# Variants of a minibinder against phosphoribosylglycinamide formyltransferase

The target is phosphoribosylglycinamide formyltransferase from Bacillota.

Target sequence: MSKMVKAAVFASGTGSNFDVIMNTEDLACEITLLVCDNPEAQVIQKANKYGVAVFVFNPKDYPSKKAYEQQIVKKLQEAGISWIFLAGYMRIAGPVLLGAFENKIVNIHPSLLPAFPGKDAIGQAFKAGVKITGVTVHFIDEGIDTGPIIAQVPVTVLTGDTETELKERIQKTEHQLYPKVINQLIQAK

Starting binder sequence: DEYLEKLIDNVLEALKNGDSEGIEGVLTVDKKGKQIHAQATTKGEWLLTSSDDPSKGPKKITNKQLIDIIKKARKNKNKITVYATEEFLNR

In silico complex, binder last:
């Protein structure tokens, strides 16, 4: 029995990328922990359905980001986690998390970074009228969406698109890209 | 490689001549990981973003400014990615 690399997924909401990751037959790592900052998130029941352990916290129950990140790091270490895949996680990673998992925290972002960092990247791109947007997978550093780019895939903004139609096209691209990049990262070591 | 160098030459020529309709974007990444991305709009504008200042919104730039950015990236052997229509890529 080979020992697989253990990873965690961080999510705040519906967990569509988490679903796709969990349904990837040839995933090169084992997802053993879901970390969620929203007790009401749909992703929690998805994790329970897959038999994935869950750490749920509410940032409001902690005096600081440092305090809740200390608990997150403790849970990650207890579970033997080597990699963190952010998938719709709405908190900005702070020094505690970054220091404990340097070069091991990966995010997926719905733009061609560095364009349209931060919240509502799809809406920003749509409003700006760009001909092309995309999906970026990148390492997390101290900035907002500024870490080294691992992979990017362009997504065309079609004439007559609604923002919803663009969002769906981007999400489809995310679902194809993220499992592939995860495997590349794990297998490159 | 030879294909990329020709593609960059074609991009620079198109920007100089004001015939850049098929170019959708240019991304450069320096050896320290600094990212500069210029995106074309449907109104024929160039919107520039840089990883140095992630809190700033996109900044409108001219064809000449984009030419200068691309030339500097090429001189420094930075990674350059061109997003373009199939028609432009086949020139």
């Amino acid at each position: 029995m080979s020992k697989m690399v253990k990873a965690a997924v961080f999510a705040s909401g519906t967990g569509s990328n988490f679903d796709v990751i969990m349904n990837t037959e040839d995933l090169a790592c084992e997802i053993t922990l879901l970390v969620c900052d929203n007790p009401e998130a749909q992703v929690i029941q998805k994790a329970n359905k897959y038999g994935v352990a869950v750490f749920v916290f509410n940032p409001k129950d902690y005096p600081s980001k440092k305090a809740y990140e200390q608990q997150i790091v403790k849970k990650l270490q207890e579970a033997g986690i080597s990699w963190i895949f952010l998938a719709g996680y709405m908190r900005i990673a702070g020094p505690v998390l970054l220091g404990a998992f340097e070069n091991k925290i990966v995010n997926i972002h719905p733009s061609l970074l560095p364009a349209f960092p931060g919240k509502d990247a799809i809406g920003q791109a749509f409003k700006a009228g760009v001909k092309i947007t995309g999906v970026t997978v990148h390492f997390i550093d101290e900035g907002i969406d500024t870490g080294p780019i691992i992979a990017q895939v362009p997504v065309t903004v079609l004439t007559g698109d609604t923002e919803t139609e663009l969002k769906e096209r981007i999400q489809k691209t995310e679902h194809q890209l993220y499992p592939k990049v995860i495997n590349q990262l794990i297998q490159a070591k | 490689d030879e294909y990329l160098e020709k593609l960059i030459d074609n991009v620079l020529e198109a920007l100089k001549n004001g015939d850049s309709e098929g170019i959708e974007g240019v991304l450069t990444v320096d050896k320290k990981g600094k990212q500069i991305h210029a995106q074309a709009t449907t109104k024929g504008e160039w919107l520039l973003t840089s990883s140095d200042d992630p809190s700033k919104g996109p900044k409108k730039i001219t064809n000449k400014q984009l030419i200068d950015i691309i030339k500097k990236a090429r001189k420094n052997k930075n990674k350059i990615t061109v997003y373009a229509t199939e028609e432009f890529l086949n020139r």

All structures and binding outcomes described here are computed predictions, and none has been measured.

## P54→A

The first mutant makes the swap P54→A in a binder loop, where proline rests against target T146. The predicted outcome for binding is an improvement. Alanine lies against target P114 and P117 instead, suggesting that a small residue free of the proline ring lets the loop settle there. This mutant becomes the incumbent.

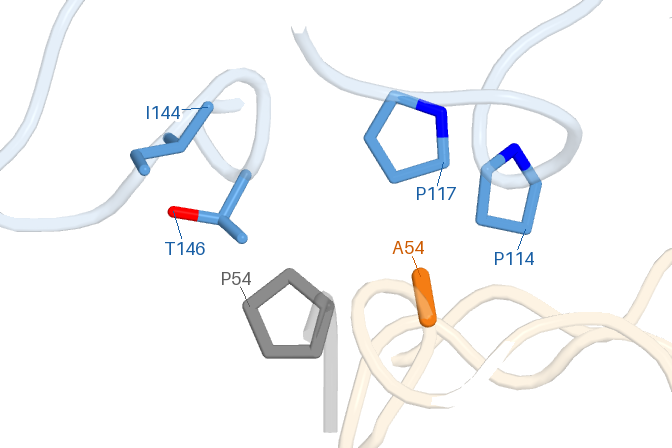
P54→A beside target P114, P117 and T146, with the old side chain gray, the new one orange and target residues blue. Only one of the repeated predictions is pictured each time, with dashes for its possible hydrogen bonds; the text goes by what most predictions agree on, which may be fewer bonds.

## T41→L

T41→L replaces a threonine in the binder's second strand that sits against target G129. Modelled binding is probably far looser than the incumbent's, and the swap is dropped. No reliable bound arrangement emerges. Both neighbouring binder residues form backbone hydrogen bonds with the target, so a longer side chain may obstruct that close approach.

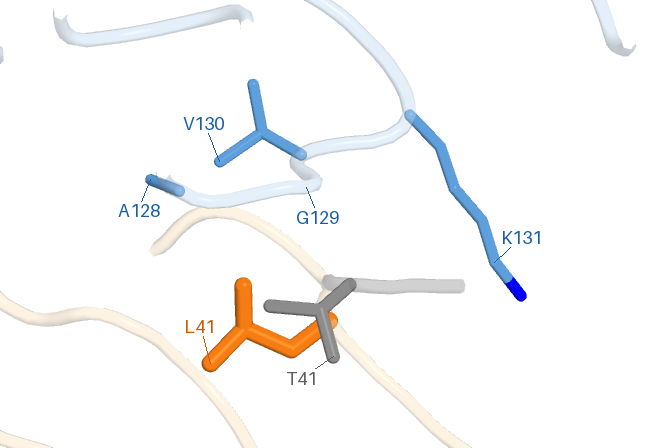
T41→L with target A128, G129, V130 and K131.

## Q39→K/Y83→F

Binder Q39 contacts target V130 and hydrogen-bonds to the backbone of I132, while binder Y83 covers target L112, I132 and P154. According to the prediction, Q39→K/Y83→F makes the binder much worse at holding the target. The mutant cannot be placed with confidence and is set aside. Losing the glutamine amide or the tyrosine hydroxyl could be responsible, as could adding positive charge near target K131.

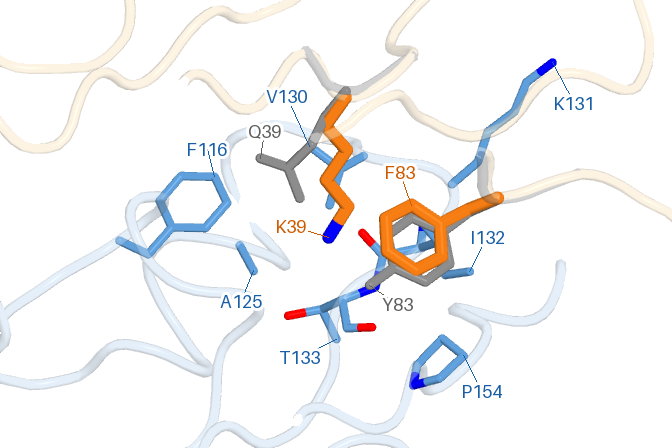
Q39→K/Y83→F overlaid on the earlier design's pose, with target V130, K131, I132 and P154.

## E24→D

Binder E24, in the first strand, leans on target I132. With E24→D present, the binder's hold is expected to stay about the same. Aspartate touches target K131 and I132, while binder E21 loses a backbone hydrogen bond to K131. The shorter acid appears tolerated, but the incumbent stays.

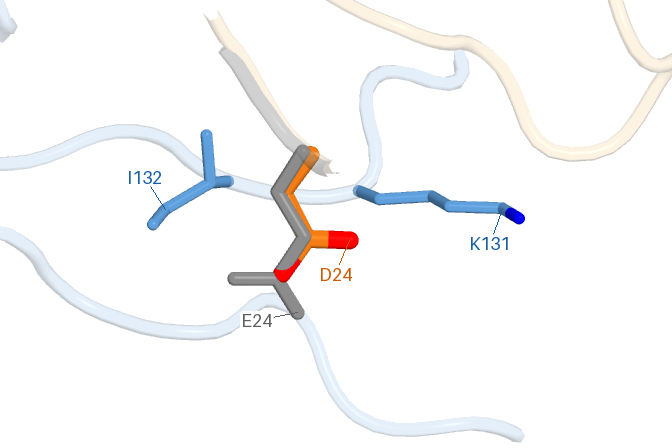
E24→D with target K131 and I132.

## S51→M

Binder S51, a loop residue, only grazes target P114 and T146. The computed outcome of S51→M is no real change in binding. Methionine makes fuller contact with T146, apparently to little benefit, and is not carried forward.

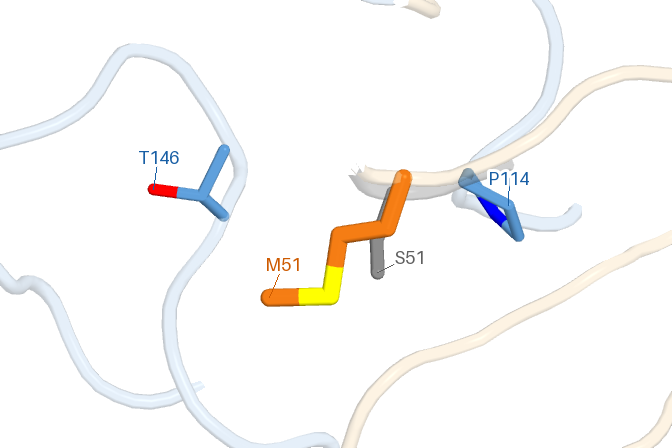
S51→M with target P114 and T146.

## T41→N/Y83→H

Binder T41 meets target G129, and binder Y83, in the fourth strand, meets target L112, I132 and P154. Under T41→N/Y83→H, predicted affinity moves downward, so the incumbent stands. Asparagine only skims target A128 through K131, histidine loses L112, and binder E21 loses its backbone hydrogen bond. The smaller, more polar ring may cover the hydrophobic patch less well, although either swap could cause the decline.

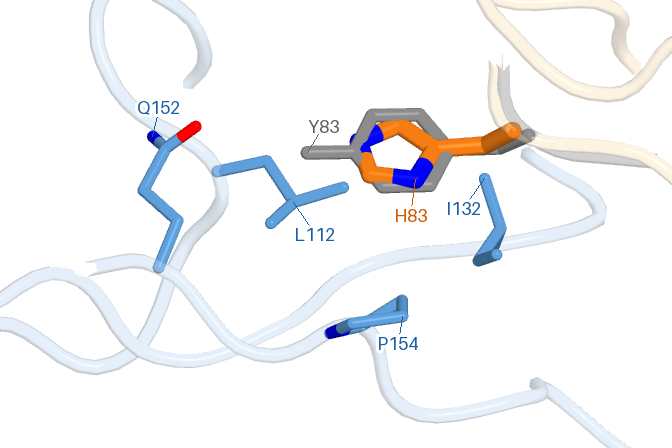
Y83→H with target L112, I132, Q152 and P154.

## A40→W

The swap A40→W is made in the binder's second strand, where alanine shares a backbone-to-backbone hydrogen bond with target K131. The predicted result is a decline in binding, and alanine stays. Tryptophan keeps the bond and lies along K131, while binder T41 gains contact with target V130. Binder E21 loses its hydrogen bond, but E24→D shows the same loss at no evident cost, so the contacts do not explain the result.

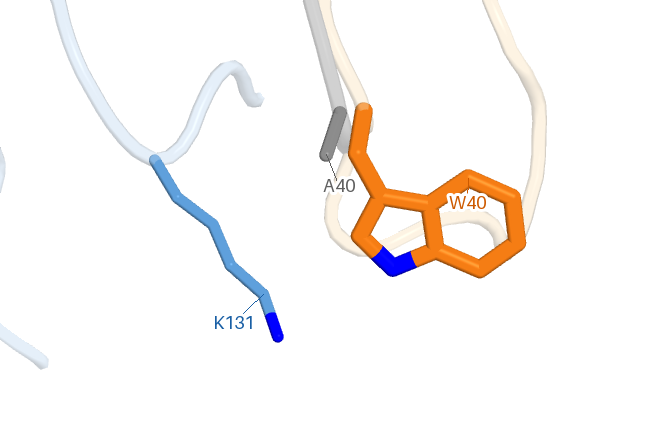
A40→W with target K131.

## L47→F

L47→F enlarges a residue in the binder's third strand that lightly brushes target A128 and V130. In the model, this mutant probably binds far more loosely than the incumbent, and it is discarded. Phenylalanine presses on A128, and binder E24 gains contact with target K131. These additions do not account for the loss, though the rigid ring may fit the available space poorly.

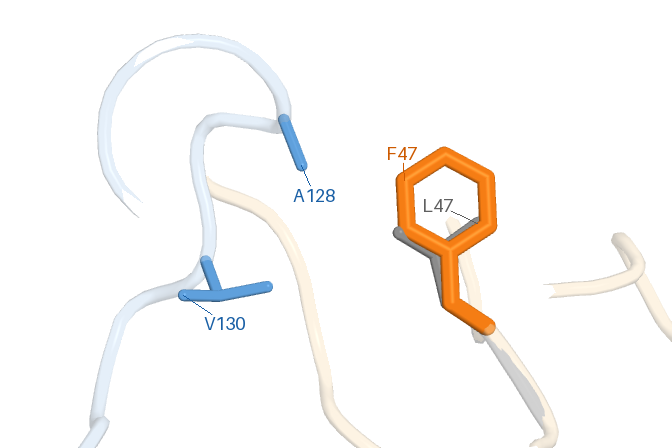
L47→F with target A128 and V130.

## E24→K/S51→D

Binder E24 contacts target I132, and binder S51 sits at the edge of target P114 and T146. The prediction is that E24→K/S51→D leaves the binder much worse at holding the target, so neither swap is kept. Lysine contacts target K131 and I132 and hydrogen-bonds to T156, while aspartate only grazes P114. An unpaired acid near a nonpolar surface could be costly, as could lysine beside K131, and this mutant cannot separate the two.

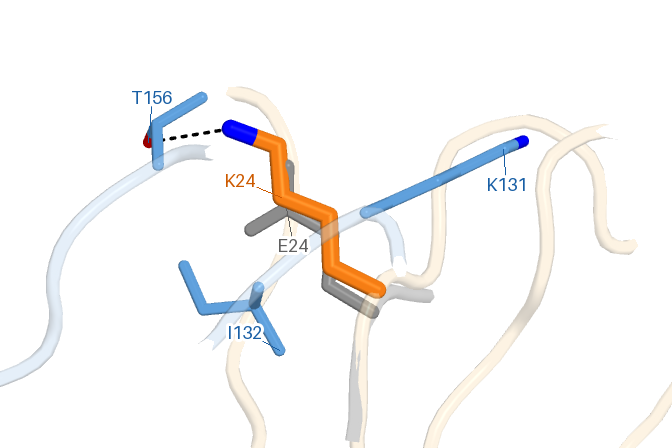
E24→K with target K131, I132 and T156.

## L27→K/S55→R

Binder L27, in the first strand, scarcely reaches target L113, P114 and Q152, and binder loop residue S55 makes only glancing contact with target P117. Provided L27→K/S55→R is present, the binder's hold is predicted to tighten. Lysine hydrogen-bonds to the L113 backbone and to Q152, and arginine lies against P117. Binder E24 and S51 gain contact with target K131 and P114, respectively, while binder Q35 leaves target I149. Both longer side chains seem to bridge gaps, though neither can be credited alone. This mutant becomes the incumbent.

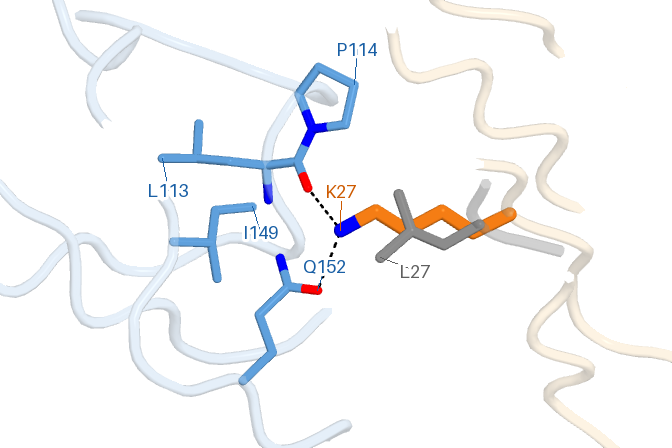
L27→K with target L113, P114, I149 and Q152.

## A54→V

Binder A54 sits against target P114 and P117. The modelled outcome of A54→V is a loss of binding relative to the incumbent, which keeps alanine. Valine only brushes the two prolines, and binder R55 no longer rests on P117. The branched side chain probably holds the loop away from this surface.

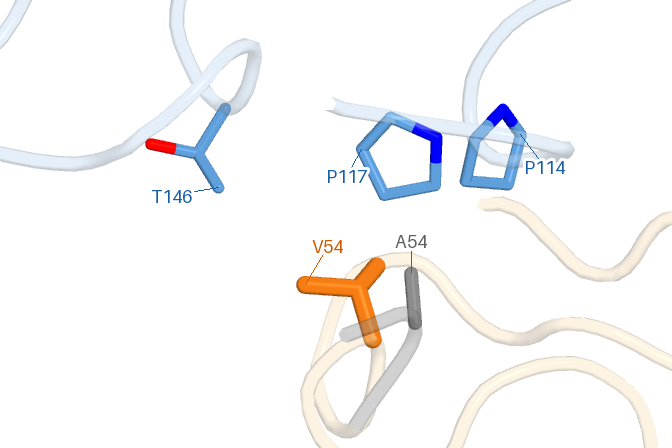
A54→V with target P114, P117 and T146.

## S20→T/A54→P

Binder loop residue S20 has no persistent contact with the target, whereas binder A54 engages target P114 and P117. Under S20→T/A54→P, computed affinity falls, and the incumbent is unchanged. Threonine also lacks a lasting contact, and proline only skims target P114, P117 and T146. Proline is the likelier cause, since the opposite swap, made alone, improves predicted binding.

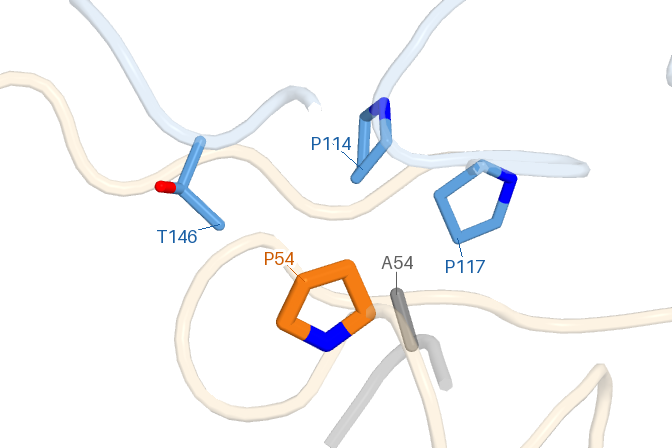
A54→P with target P114, P117 and T146.

## E24→K/A40→F

E24→K/A40→F alters binder E24, which now touches target K131 and I132, and binder A40, whose backbone pairs with that of K131. The predicted outcome for binding is essentially no change, and the pair is not adopted. Lysine keeps those contacts and adds a hydrogen bond to target T156. Phenylalanine keeps the backbone bond and leans on K131, while binder T41 reaches target V130. The swaps may each be neutral or may offset one another. Their tolerance points to aspartate as the problem in E24→K/S51→D, although the backgrounds differ.

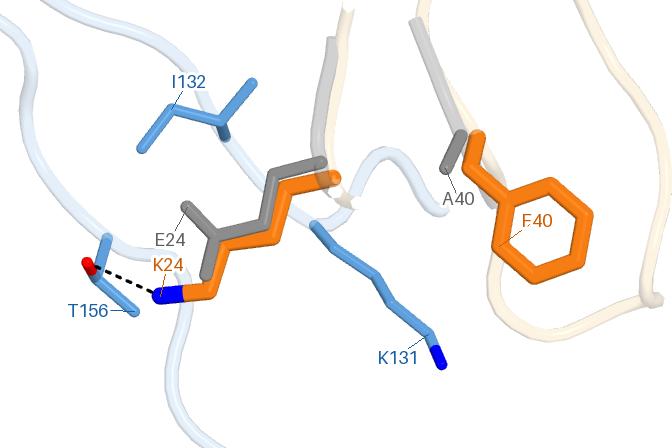
E24→K/A40→F with target K131, I132 and T156.

## H37→L

H37→L replaces a histidine in the binder's second strand that contacts target L112 and P114 and hydrogen-bonds to the L112 backbone. Modelled binding is probably tighter than the incumbent's. Leucine gives up the hydrogen bond but stays against both residues, and binder Q35 regains target I149. A hydrophobic side chain plausibly suits this nonpolar patch, where histidine's bond may not repay the cost of shedding water. This mutant becomes the incumbent.

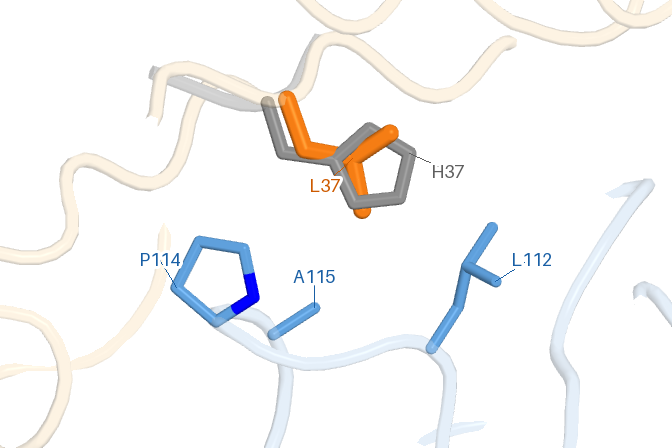
H37→L with target L112, P114 and A115.

## P58→A/Y83→I

Binder loop residue P58 rests on target F116, and binder Y83 on target L112 and P154. According to the prediction, P58→A/Y83→I makes the binder worse at holding the target, and the incumbent stands. Alanine has no lasting target contact, while isoleucine touches target I132 and P154 but loses L112. Either loss of nonpolar contact could explain the decline.

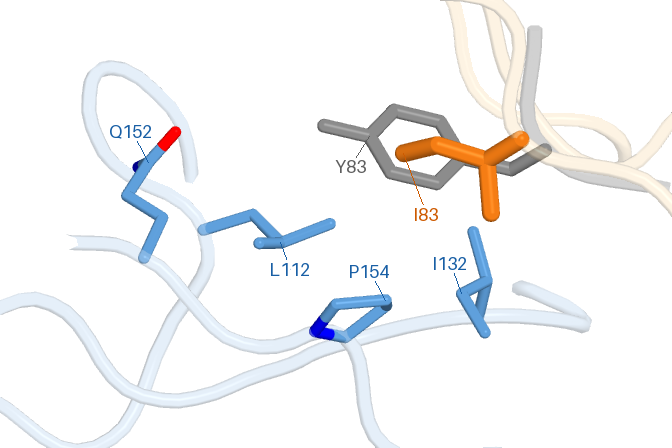
Y83→I with target L112, I132, Q152 and P154.

## L27→K/H37→L/P54→A/S55→R

The best design overall carries L27→K/H37→L/P54→A/S55→R. It is predicted to bind far better than the starting binder, and its interface is modelled with confidence.

Final binder sequence: DEYLEKLIDNVLEALKNGDSEGIEGVKTVDKKGKQILAQATTKGEWLLTSSDDARKGPKKITNKQLIDIIKKARKNKNKITVYATEEFLNR

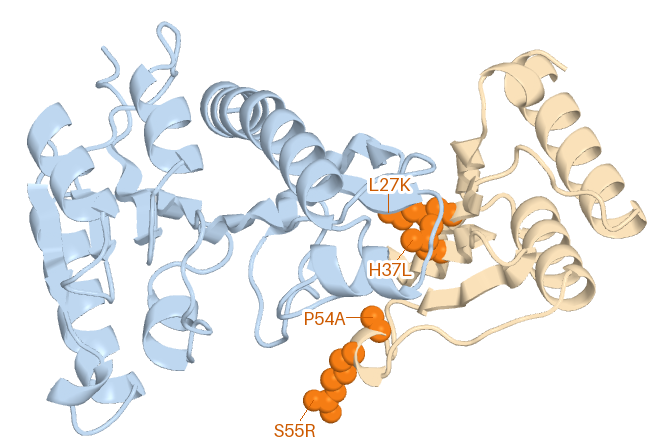
The whole final complex, with the target pale blue, the binder pale orange and side chains that differ from the start as orange spheres.

## What the predictions favor

The predictions favor a close fit to the target loop from L112 to P117, which every retained swap touches. On the binder, this means hydrophobic leucine at 37 against target L112 and P114, and small alanine at 54 against target P114 and P117. Lysine at 27 and arginine at 55 are favored as a pair, the first donating hydrogen bonds to target L113 and Q152 and the second reaching target P117. Binder Q35, T49 and P58 also contact this loop.

Along target G129 to I132, the preferred design keeps binder Q39, A40, T41 and T42, a segment that hydrogen-bonds to the target backbone. It also keeps aromatic binder Y83 over target L112 and P154, although Q39 and Y83 are only ever changed alongside another swap. Binder position 24 appears more permissive.

The predictions disfavor leucine at binder position 41, phenylalanine at 47, tryptophan at 40, valine or proline at 54 and, less certainly, aspartate at 51. Extra contacts alone are a poor guide: several larger residues add them with no predicted gain, whereas leucine at 37 gives up a hydrogen bond and improves predicted binding.